# Fitting an antibody to the PA domain of RNF149

The site on the PA domain of the human E3 ubiquitin-protein ligase RNF149 posed a mixed chemical problem. A loop rich in glycine offered few side chains to grip, while around it aromatic and aliphatic groups lay among charged ones. An antibody Fv had to cover the nonpolar surface without leaving buried polar groups unpaired. All structures and binding effects described here were predicted by computation, not measured in a laboratory.

Target sequence: SSPKEGAHGLVGVPWAPGGDLEGCAPDTRFFVPEPGGRGAAPWVALVARGGCTFKDKVLVAARRNASAVVLYNEERYGNITLPMSHAGTGNIVVIMISYPKGREILELV

Starting Fv: VH: QVQLVQSGAEVKKPGSSVKVSCKASGYISTMYLMHWVRQAPGQGLEWIGVIDLKRGKPAYNQKFKGRATITADKSTSTAYMELSSLRSEDTAVYYCARTNLLSTVVNTLFDVWGQGTLVTVSS VL: QIQLTQSPSSLSASVGDRVTITCSASSSVYSLYWYQQKPGKAPKAWIYKASNKASGVPSRFSGSGSGTDYTLTISSLQPEDFATYYCQQSSSDGITFGGGTKVEIK

In silico complex, binder last:
């Protein structure tokens, strides 16, 4: 399941002193686990739905050189996911997953 | 329910150091941040810094960088804040407070606070 | 680092009054939070992300604002609302609090 979907790269999560995981602030930084080698490895930004548009989150992640964005839904929606829009993201793949799946991945990384 | 329990009050002399502990009890996960915030008598709240318990990575208010050291022992769910080169203006109640990373999308920044630890610096 | 200026620093009002507390940031902030603190107690989370009430917060409390200007409003002040209220922001450079607003009941 989730580890297999991450085979193309590492999972990075927003890191902020306040714990914001939405990836909306223009200066958002990401914690990316070390790849165990040298050089930059591809990584996928895992961000929470909310606070700003999907385009905003993709732009923020792309400025930090994420290869793709995985968006997880809000807790109140349970297992529900939304249809994804690909407009305006350039070369960045955007995927939506459910809240329980997003939480599972957060606990692994 | 989660509680944060801090070590007891301390009386210190100028120039010395103090180390305050904050132990989380109840249901515990490593998916939270532990913050340190102080409040001098009659004054407002001042953020000292934070540690990510899962990753062990601290961050500091620039004002305290060089004097404050924040650490954690995730096996005991305990965070520590050490402040060195104490001065009388460091007299304050020191709080730990947490951010639950699993619910920060829809919840408050500091959702659980410790009871506070009074540190008095006097000669 | 972003500075938060709260106004007023203190106020005294009657039970039933509408009370408004402001918090102004030195530059635009993404998220703003409010805390209530009673004497001798740790602060309590009150409002998150500018306008959302924390669990257990009475309906008479509301928050609003965006960018640099934020408010906390108590629509009908009650005796139990005596406390100091703090705003707080988080950015990549760290966390700052406003100076506090002490609310006293006449």
């Amino acid at each position: 399941s989730s580890p297999k979907e991450g085979a193309h790269g590492l999972v990075g999560v927003p890191w902020a002193p306040g714990g914001d995981l939405e990836g909306c602030a223009p200066d958002t930084r990401f914690f990316v686990p070390e790849p165990g080698g040298r050089g930059a490895a591809p990584w996928v930004a895992l961000v929470a739905r909310g606070g700003c548009t999907f385009k905003d989150k993709v732009l923020v992640a792309a400025r930090r050189n994420a290869s793709a964005v995985v968006l997880y839904n809000e807790e109140r929606y349970g297992n529900i996911t939304l249809p994804m829009s690909h407009a305006g993201t350039g070369n960045i793949v955007v995927i939506m997953i459910s809240y329980p799946k997003g939480r599972e991945i957060l606990e692994l990384v | 329910q989660v509680q944060l329990v801090q070590s007891g009050a301390e009386v210190k002399k100028p120039g010395s150091s103090v180390k305050v502990s904050c132990k989380a009890s109840g249901y515990i996960s490593t998916m939270y941040l532990m913050h340190w915030v102080r409040q001098a008598p009659g004054q407002g709240l001042e953020w000292i810094g934070v540690i990510d318990l899962k990753r062990g990575k601290p961050a500091y208010n620039q004002k305290f960088k060089g004097r404050a050291t924040i650490t954690a022992d995730k096996s005991t769910s305990t965070a520590y804040m050490e402040l060195s080169s104490l001065r009388s203006e460091d007299t304050a109640v020191y709080y730990c407070a947490r951010t639950n990373l699993l619910s920060t999308v829809v919840n408050t920044l500091f959702d659980v606070w410790g009871q506070g630890t009074l540190v008095t610096v006097s000669s | 680092q972003i500075q938060l200026t709260q106004s007023p620093s203190s106020l005294s009002a009657s039970v039933g009054d509408r009370v408004t507390i402001t918090c102004s940031a030195s530059s635009s902030v993404y998220s703003l939070y409010w805390y209530q603190q009673k004497p001798g107690k740790a602060p309590k989370a009150w409002i998150y992300k500018a306008s959302n009430k924390a669990s257990g917060v009475p309906s008479r409390f509301s928050g609003s604002g965006s960018g640099t200007d934020y408010t906390l409003t108590i629509s009908s002040l009650q005796p139990e609302d005596f406390a100091t209220y703090y705003c707080q922001q988080s950015s990549s450079d760290g966390i700052t609090f406003g100076g506090g607003t002490k609310v006293e009941i006449k």

Numbering is sequential along each chain. Binder residues carry the label VH or VL, and unlabelled residues belong to the target. Each round edited the template, the best design up to that point.

## The VL loops and VH CDR3

Round 1 combined VH F110M, at a position without steady target contact, with VL S92T, where serine hydrogen-bonded to Asp27 and, through its backbone, to Arg29. Predicted affinity was slightly higher, and the pair entered the template. The threonine kept the Asp27 bond and added packing there, though the Arg29 bond disappeared. Since the methionine made no steady contact, threonine's extra methyl group was a plausible but unproven cause.

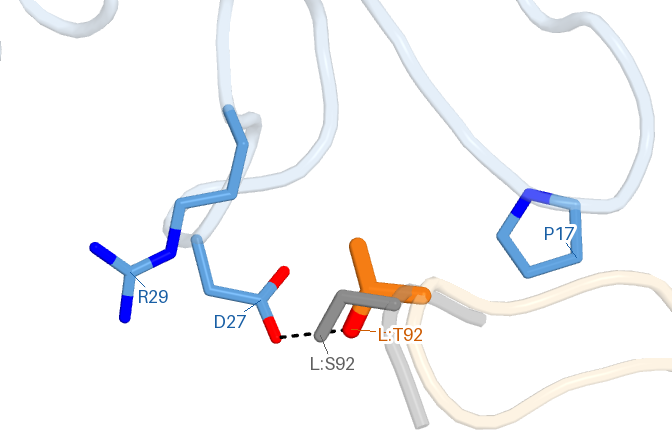
VL S92T beside target Asp27 and Arg29, with the old side chain gray, the new one orange and target residues blue. Dashes in these pictures mark polar contacts in a single prediction; only those that persist from model to model count as bonds in the text.

In round 2, VH D52M replaced an aspartate lying against Trp15, and VH N107H an asparagine grazing Gly19 through Glu22. Predicted affinity was essentially unchanged, and the template stood. Methionine still met Trp15 and histidine only brushed Glu22, suggesting an even exchange.

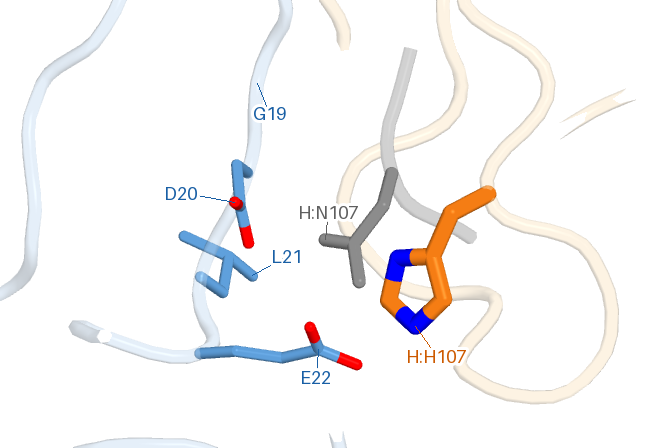
VH N107H beside target Gly19 through Glu22.

Round 3 paired VL Y30K with VL S91Y; the original tyrosine rested on Cys24 and the serine skimmed Pro17. The pair was predicted to be harmless but was not adopted. Lysine met Cys52 and the new tyrosine covered Ala25 and Pro26, gains perhaps offset by lost VH contacts.

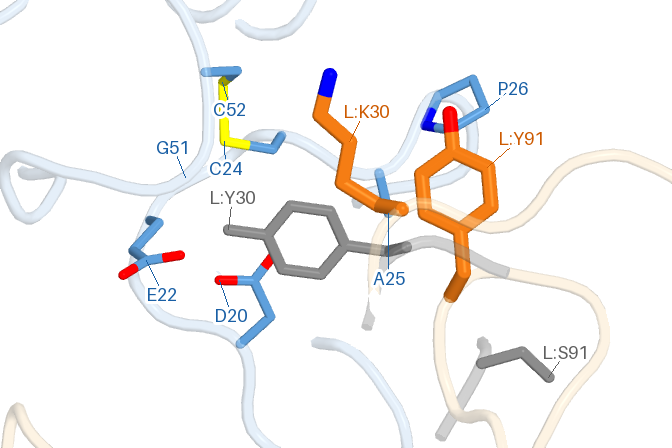
VL Y30K and S91Y near target Cys24, Ala25, Pro26 and Cys52.

Round 4 tested VH N107L alone, again replacing the asparagine that grazed Gly19 through Glu22. The variant was predicted to bind about as well as the template, which was retained. Leucine settled against Leu21 and Glu22, so closer packing here was apparently worth little.

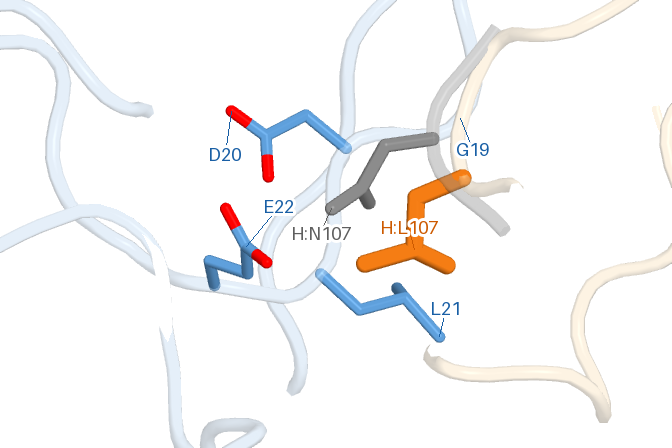
VH N107L beside target Gly19 through Glu22.

## VH CDR3 and the target helices

Round 5 joined VH L102G to VL V29I. The leucine lay against Arg103 and Glu107 and bonded to Tyr99 through its backbone, whereas the valine had no steady contact. The result was expected to be a weaker binder and was set aside. Glycine kept the bond but lost the packing, and isoleucine gained no contact. The lost packing may have mattered, but neither edit was isolated.

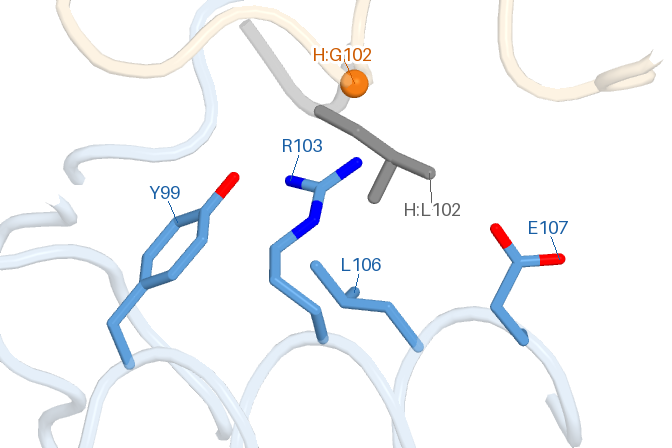
VH L102G facing target Tyr99, Arg103 and Glu107.

In round 6, VH T104V altered a threonine touching Glu75, and VL Y30S removed the ring resting on Cys24. Predicted affinity held level, leaving the template unchanged. The similarly shaped valine still met Glu75, while serine lost contact, suggesting that the ring was dispensable.

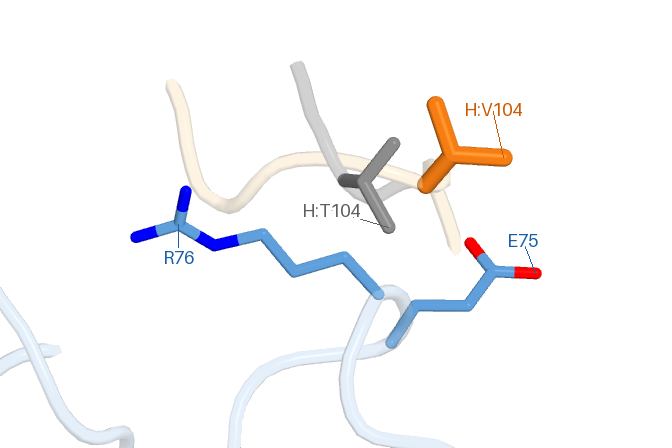
VH T104V near target Glu75 and Arg76.

Round 7 introduced VH S103I where serine had no lasting contact. The edit was predicted to be harmless, without earning a place in the template. Isoleucine only brushed Glu75 and Tyr99, probably burying too little surface to matter.

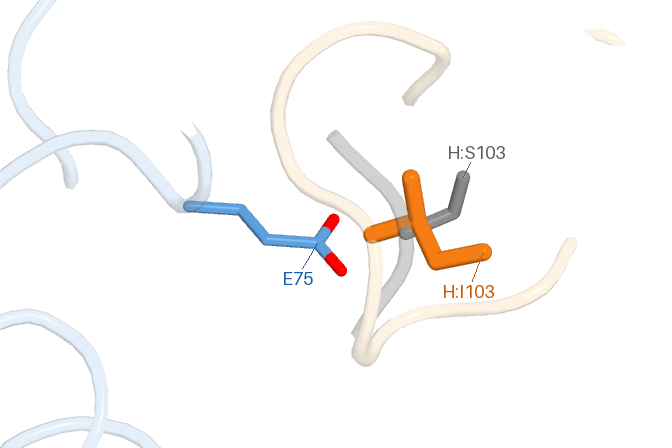
VH S103I near target Glu75.

Round 8 combined VH L102G and VL Y30S, removing the leucine on Arg103 and Glu107 and the tyrosine on Cys24. Predicted affinity was about the same, and the template stayed. Serine again made no steady contact, but the glycine backbone now bonded to both Tyr99 and Arg103. That may have compensated, and it cautioned against blaming round 5 on glycine alone.

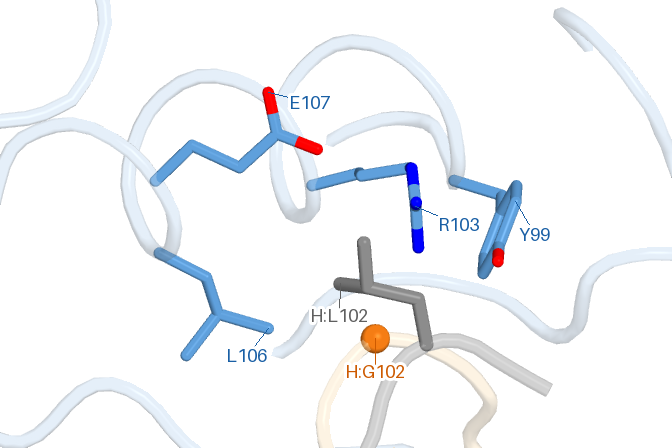
VH L102G facing target Tyr99, Arg103 and Glu107.

## VH CDR1 and VL CDR3

Round 9 made VH M31W, where methionine lay across Leu106 and Glu107, and VL S90H, where serine grazed Gly18. The design was predicted to bind worse and was dropped. Tryptophan met Leu106 and Val109, histidine met Gly18 and Asp20, and VH Leu33 and VH Thr108 both left Gly18. Either larger side chain could have unsettled the fit.

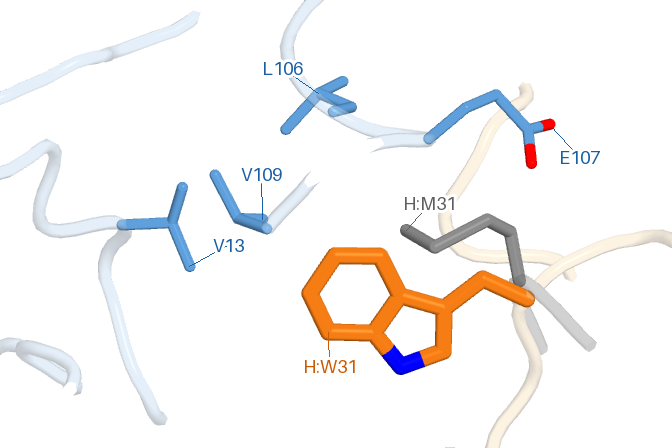
VH M31W among target Val13, Leu106, Glu107 and Val109.

Round 10 replaced the same methionine through VH M31L, alongside VL G94S at a glycine skimming Pro17. Together they were predicted to be slightly helpful and were carried forward. Both new residues kept their predecessors' contacts, and VL Thr92 regained the backbone bond to Arg29. A subtle settling of VL CDR3 was possible, though credit could not be divided.

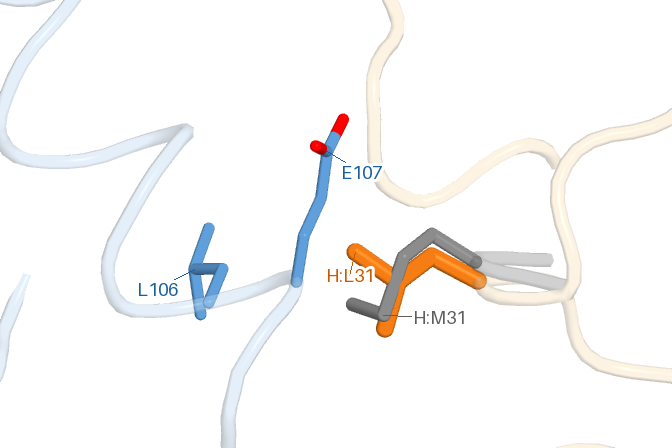
VH M31L against target Leu106 and Glu107.

## Polar contacts around the site

In round 11, VL T92Y replaced the threonine that lay against Asp27 and bonded to both Asp27 and Arg29. Predicted affinity was lower, so threonine stayed. Tyrosine still touched Asp27 but made neither bond, presumably because its hydroxyl sat too far from the backbone.

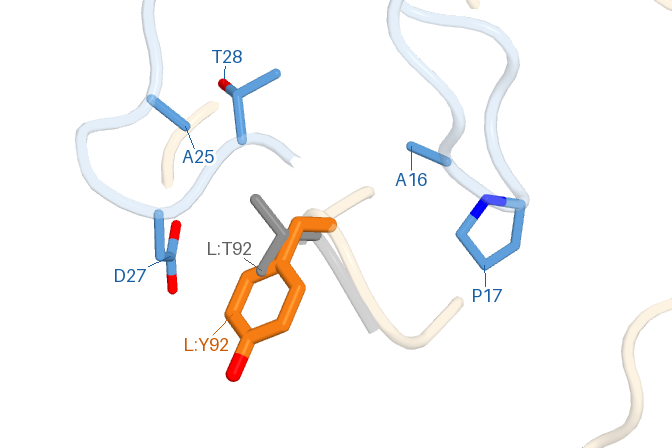
VL T92Y near target Ala25, Asp27 and Thr28.

Round 12 changed that threonine again with VL T92V and added VL K49N, at a lysine salt-bridged to Glu22. The combination was predicted to be harmful and was discarded. Valine, shaped like threonine but lacking its hydroxyl, kept the Asp27 packing without either bond, and asparagine made no steady contact. Either polar loss could explain the decline.

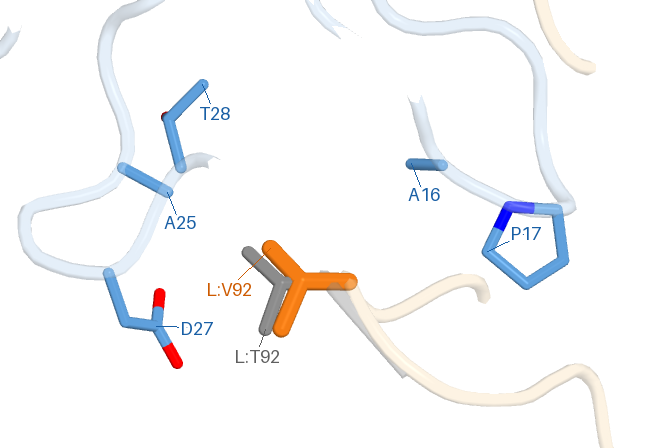
VL T92V near target Ala25, Asp27 and Thr28.

Round 13 examined VH K54F, at a lysine that bonded to the Glu107 backbone and leaned on Val109. This variant was expected to be a weaker binder and was not kept. Phenylalanine retained Val109 but could not donate a hydrogen bond, suggesting that the lysine's amino group mattered at this helix end.

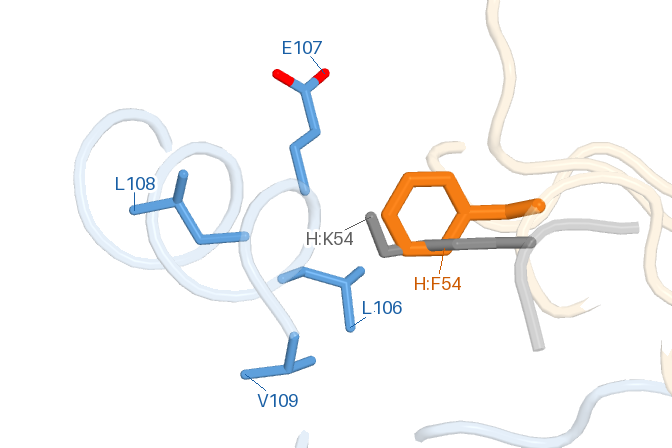
VH K54F beside target Leu106 through Val109.

Round 14 isolated VL Y30S, with the tyrosine now bonding to Glu22 as well as touching Cys24. Predicted affinity scarcely moved, and the template was retained. Serine lost both contacts, which, as rounds 6 and 8 had hinted, seemed to contribute little.

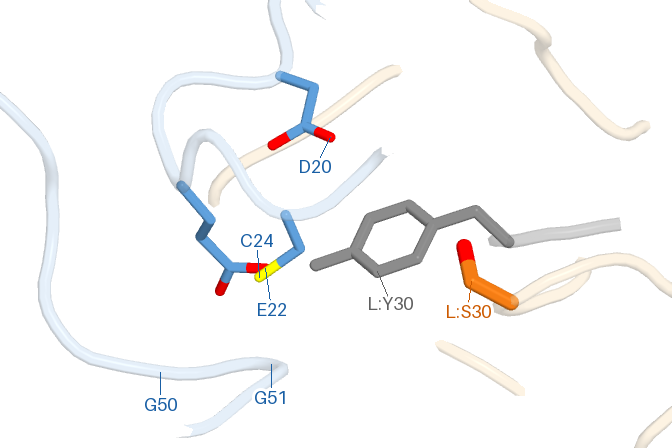
VL Y30S near target Glu22 and Cys24.

## The Trp15 loop and its surroundings

Round 15 made VH L33F, at a leucine that rested only on Gly18. The design was predicted to bind better and became the template. Phenylalanine spread across Trp15, Pro17, Gly18 and Gly19, while VH Asp52 gained a hydrogen bond to Trp15. A flat ring probably suited this stretch because glycines leave their peptide planes open to close approach.

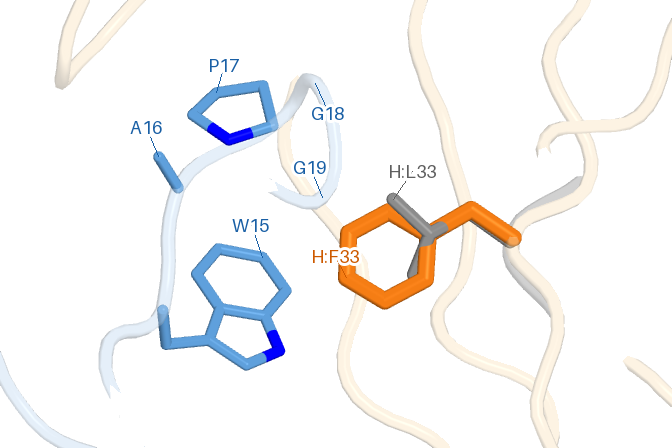
VH L33F against target Trp15 through Gly19.

Round 16 combined VH F33N, replacing that ring, with VL T92S, at the threonine bonded to Asp27 and Arg29. Predicted affinity was far lower, and both edits were rejected. The complex could not be modelled reliably, so its contacts were unknown. Because the starting design had accommodated VL Ser92, loss of the ring was the likelier cause.

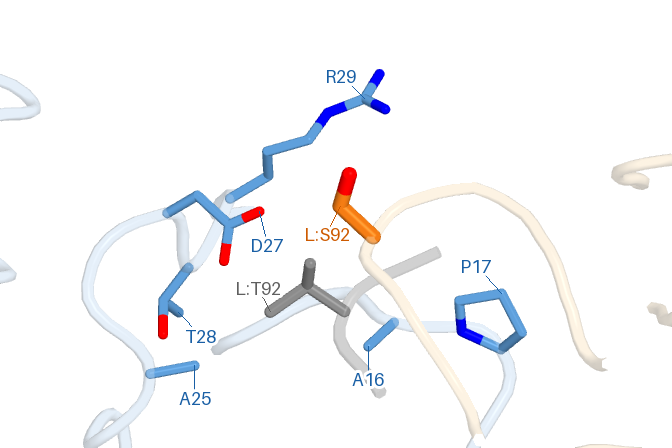
VL T92S near target Asp27 and Arg29.

## The CDR3 loops and VH CDR2

Round 17 brought together VH T104V and VH N107L; the threonine now lay on Tyr99 and the asparagine grazed Gly19 through Leu21. The pair was predicted to bind worse and was left behind, although each edit had been tolerated earlier. Valine met Glu75 instead, leucine merely brushed Gly19, and the VL Thr92 bond to Arg29 vanished. Tolerance seemingly depended on the template or the pairing.

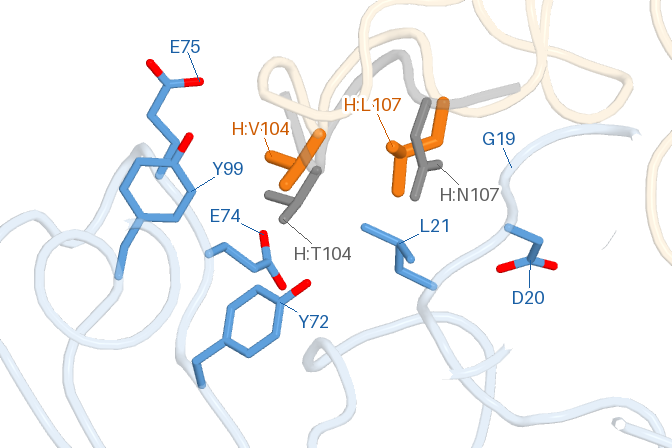
VH T104V and N107L near target Gly19, Leu21, Glu75 and Tyr99.

In round 18, VH T104K replaced the threonine on Tyr99, and VL S91M a serine skimming Ala16 and Pro17. The edits were predicted to be harmful, and the template stood. Lysine only grazed Glu75, as methionine did Ala25 and Asp27. VH Phe33 lost Gly18, and VL Asp93 approached the like-charged Asp27 while pairing with Arg29. Looser packing and repulsion may both have contributed.

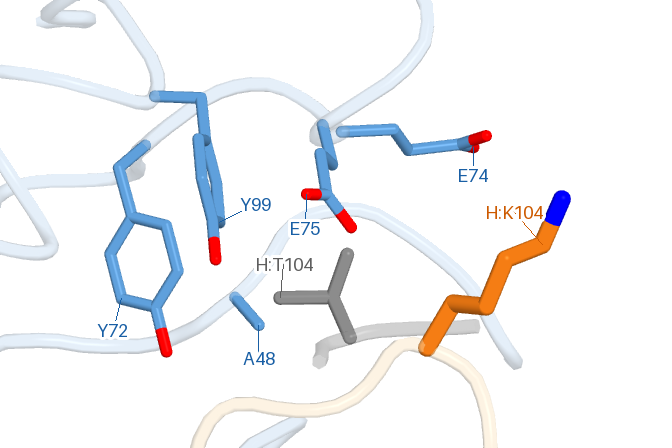
VH T104K near target Glu74, Glu75 and Tyr99.

Round 19 paired VH P58T, at a proline brushing Trp15, with VH T108G, at a threonine that lay against Gly18 and Asp20 and shared a backbone hydrogen bond with Gly18. The design was expected to be a stronger binder and became the template. The new threonine still only brushed Trp15, and glycine kept just a light touch on Gly18. These contacts did not explain the gain.

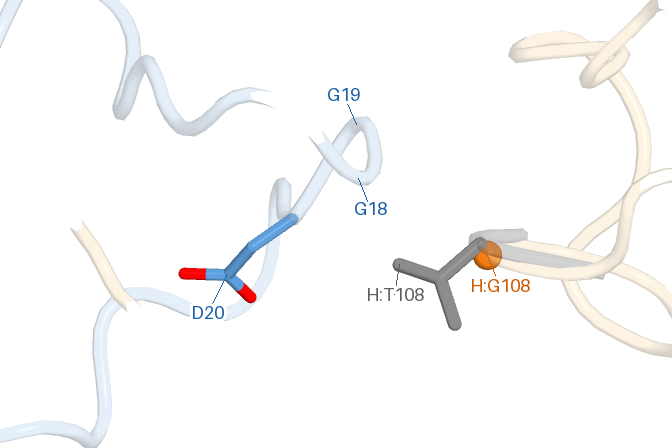
VH T108G beside target Gly18, Gly19 and Asp20.

## The interface as a whole

The round 19 design was the best overall, with a confidently modelled interface and far higher predicted affinity than the start. It carried VH M31L, L33F, P58T, T108G and F110M, together with VL S92T and G94S.

Final Fv: VH: QVQLVQSGAEVKKPGSSVKVSCKASGYISTLYFMHWVRQAPGQGLEWIGVIDLKRGKTAYNQKFKGRATITADKSTSTAYMELSSLRSEDTAVYYCARTNLLSTVVNGLMDVWGQGTLVTVSS VL: QIQLTQSPSSLSASVGDRVTITCSASSSVYSLYWYQQKPGKAPKAWIYKASNKASGVPSRFSGSGSGTDYTLTISSLQPEDFATYYCQQSSTDSITFGGGTKVEIK

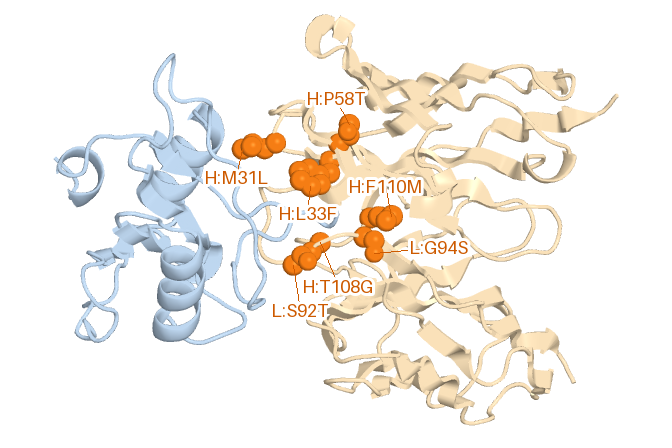
The final complex, with the target pale blue, the binder pale orange and side chains that differ from the start as orange spheres.

The predictions favored an aromatic ring at VH 33, laid over Trp15 to Gly19, in an interface where VH Trp47, VH Val50, VH Ala59 and VL Ile95 surrounded Pro17. Along the helix, they favored an aliphatic residue at VH 31 against Leu106 and Glu107, and a hydrogen-bond donor such as lysine at VH 54. VH Leu102 bonded to Tyr99 through its backbone, but the need for its side chain was uncertain. A small hydroxyl-bearing residue suited VL 92 beside Asp27, and the salt bridge from VL Lys49 to Glu22 was probably worth keeping.

The predictions argued against aromatic replacements at VH 54 and VL 92. On the weaker evidence of paired edits, they also disfavored a small polar residue at VH 33, added bulk at VH 31 with VL 90, and long side chains at VH 104 with VL 91. VL 30 tolerated change, and extra nonpolar bulk at VH 103 or VH 107 brought no predicted benefit. Overall, they favored covering the glycine-rich loop closely while preserving the hydrogen bonds to Asp27 and the Glu107 backbone.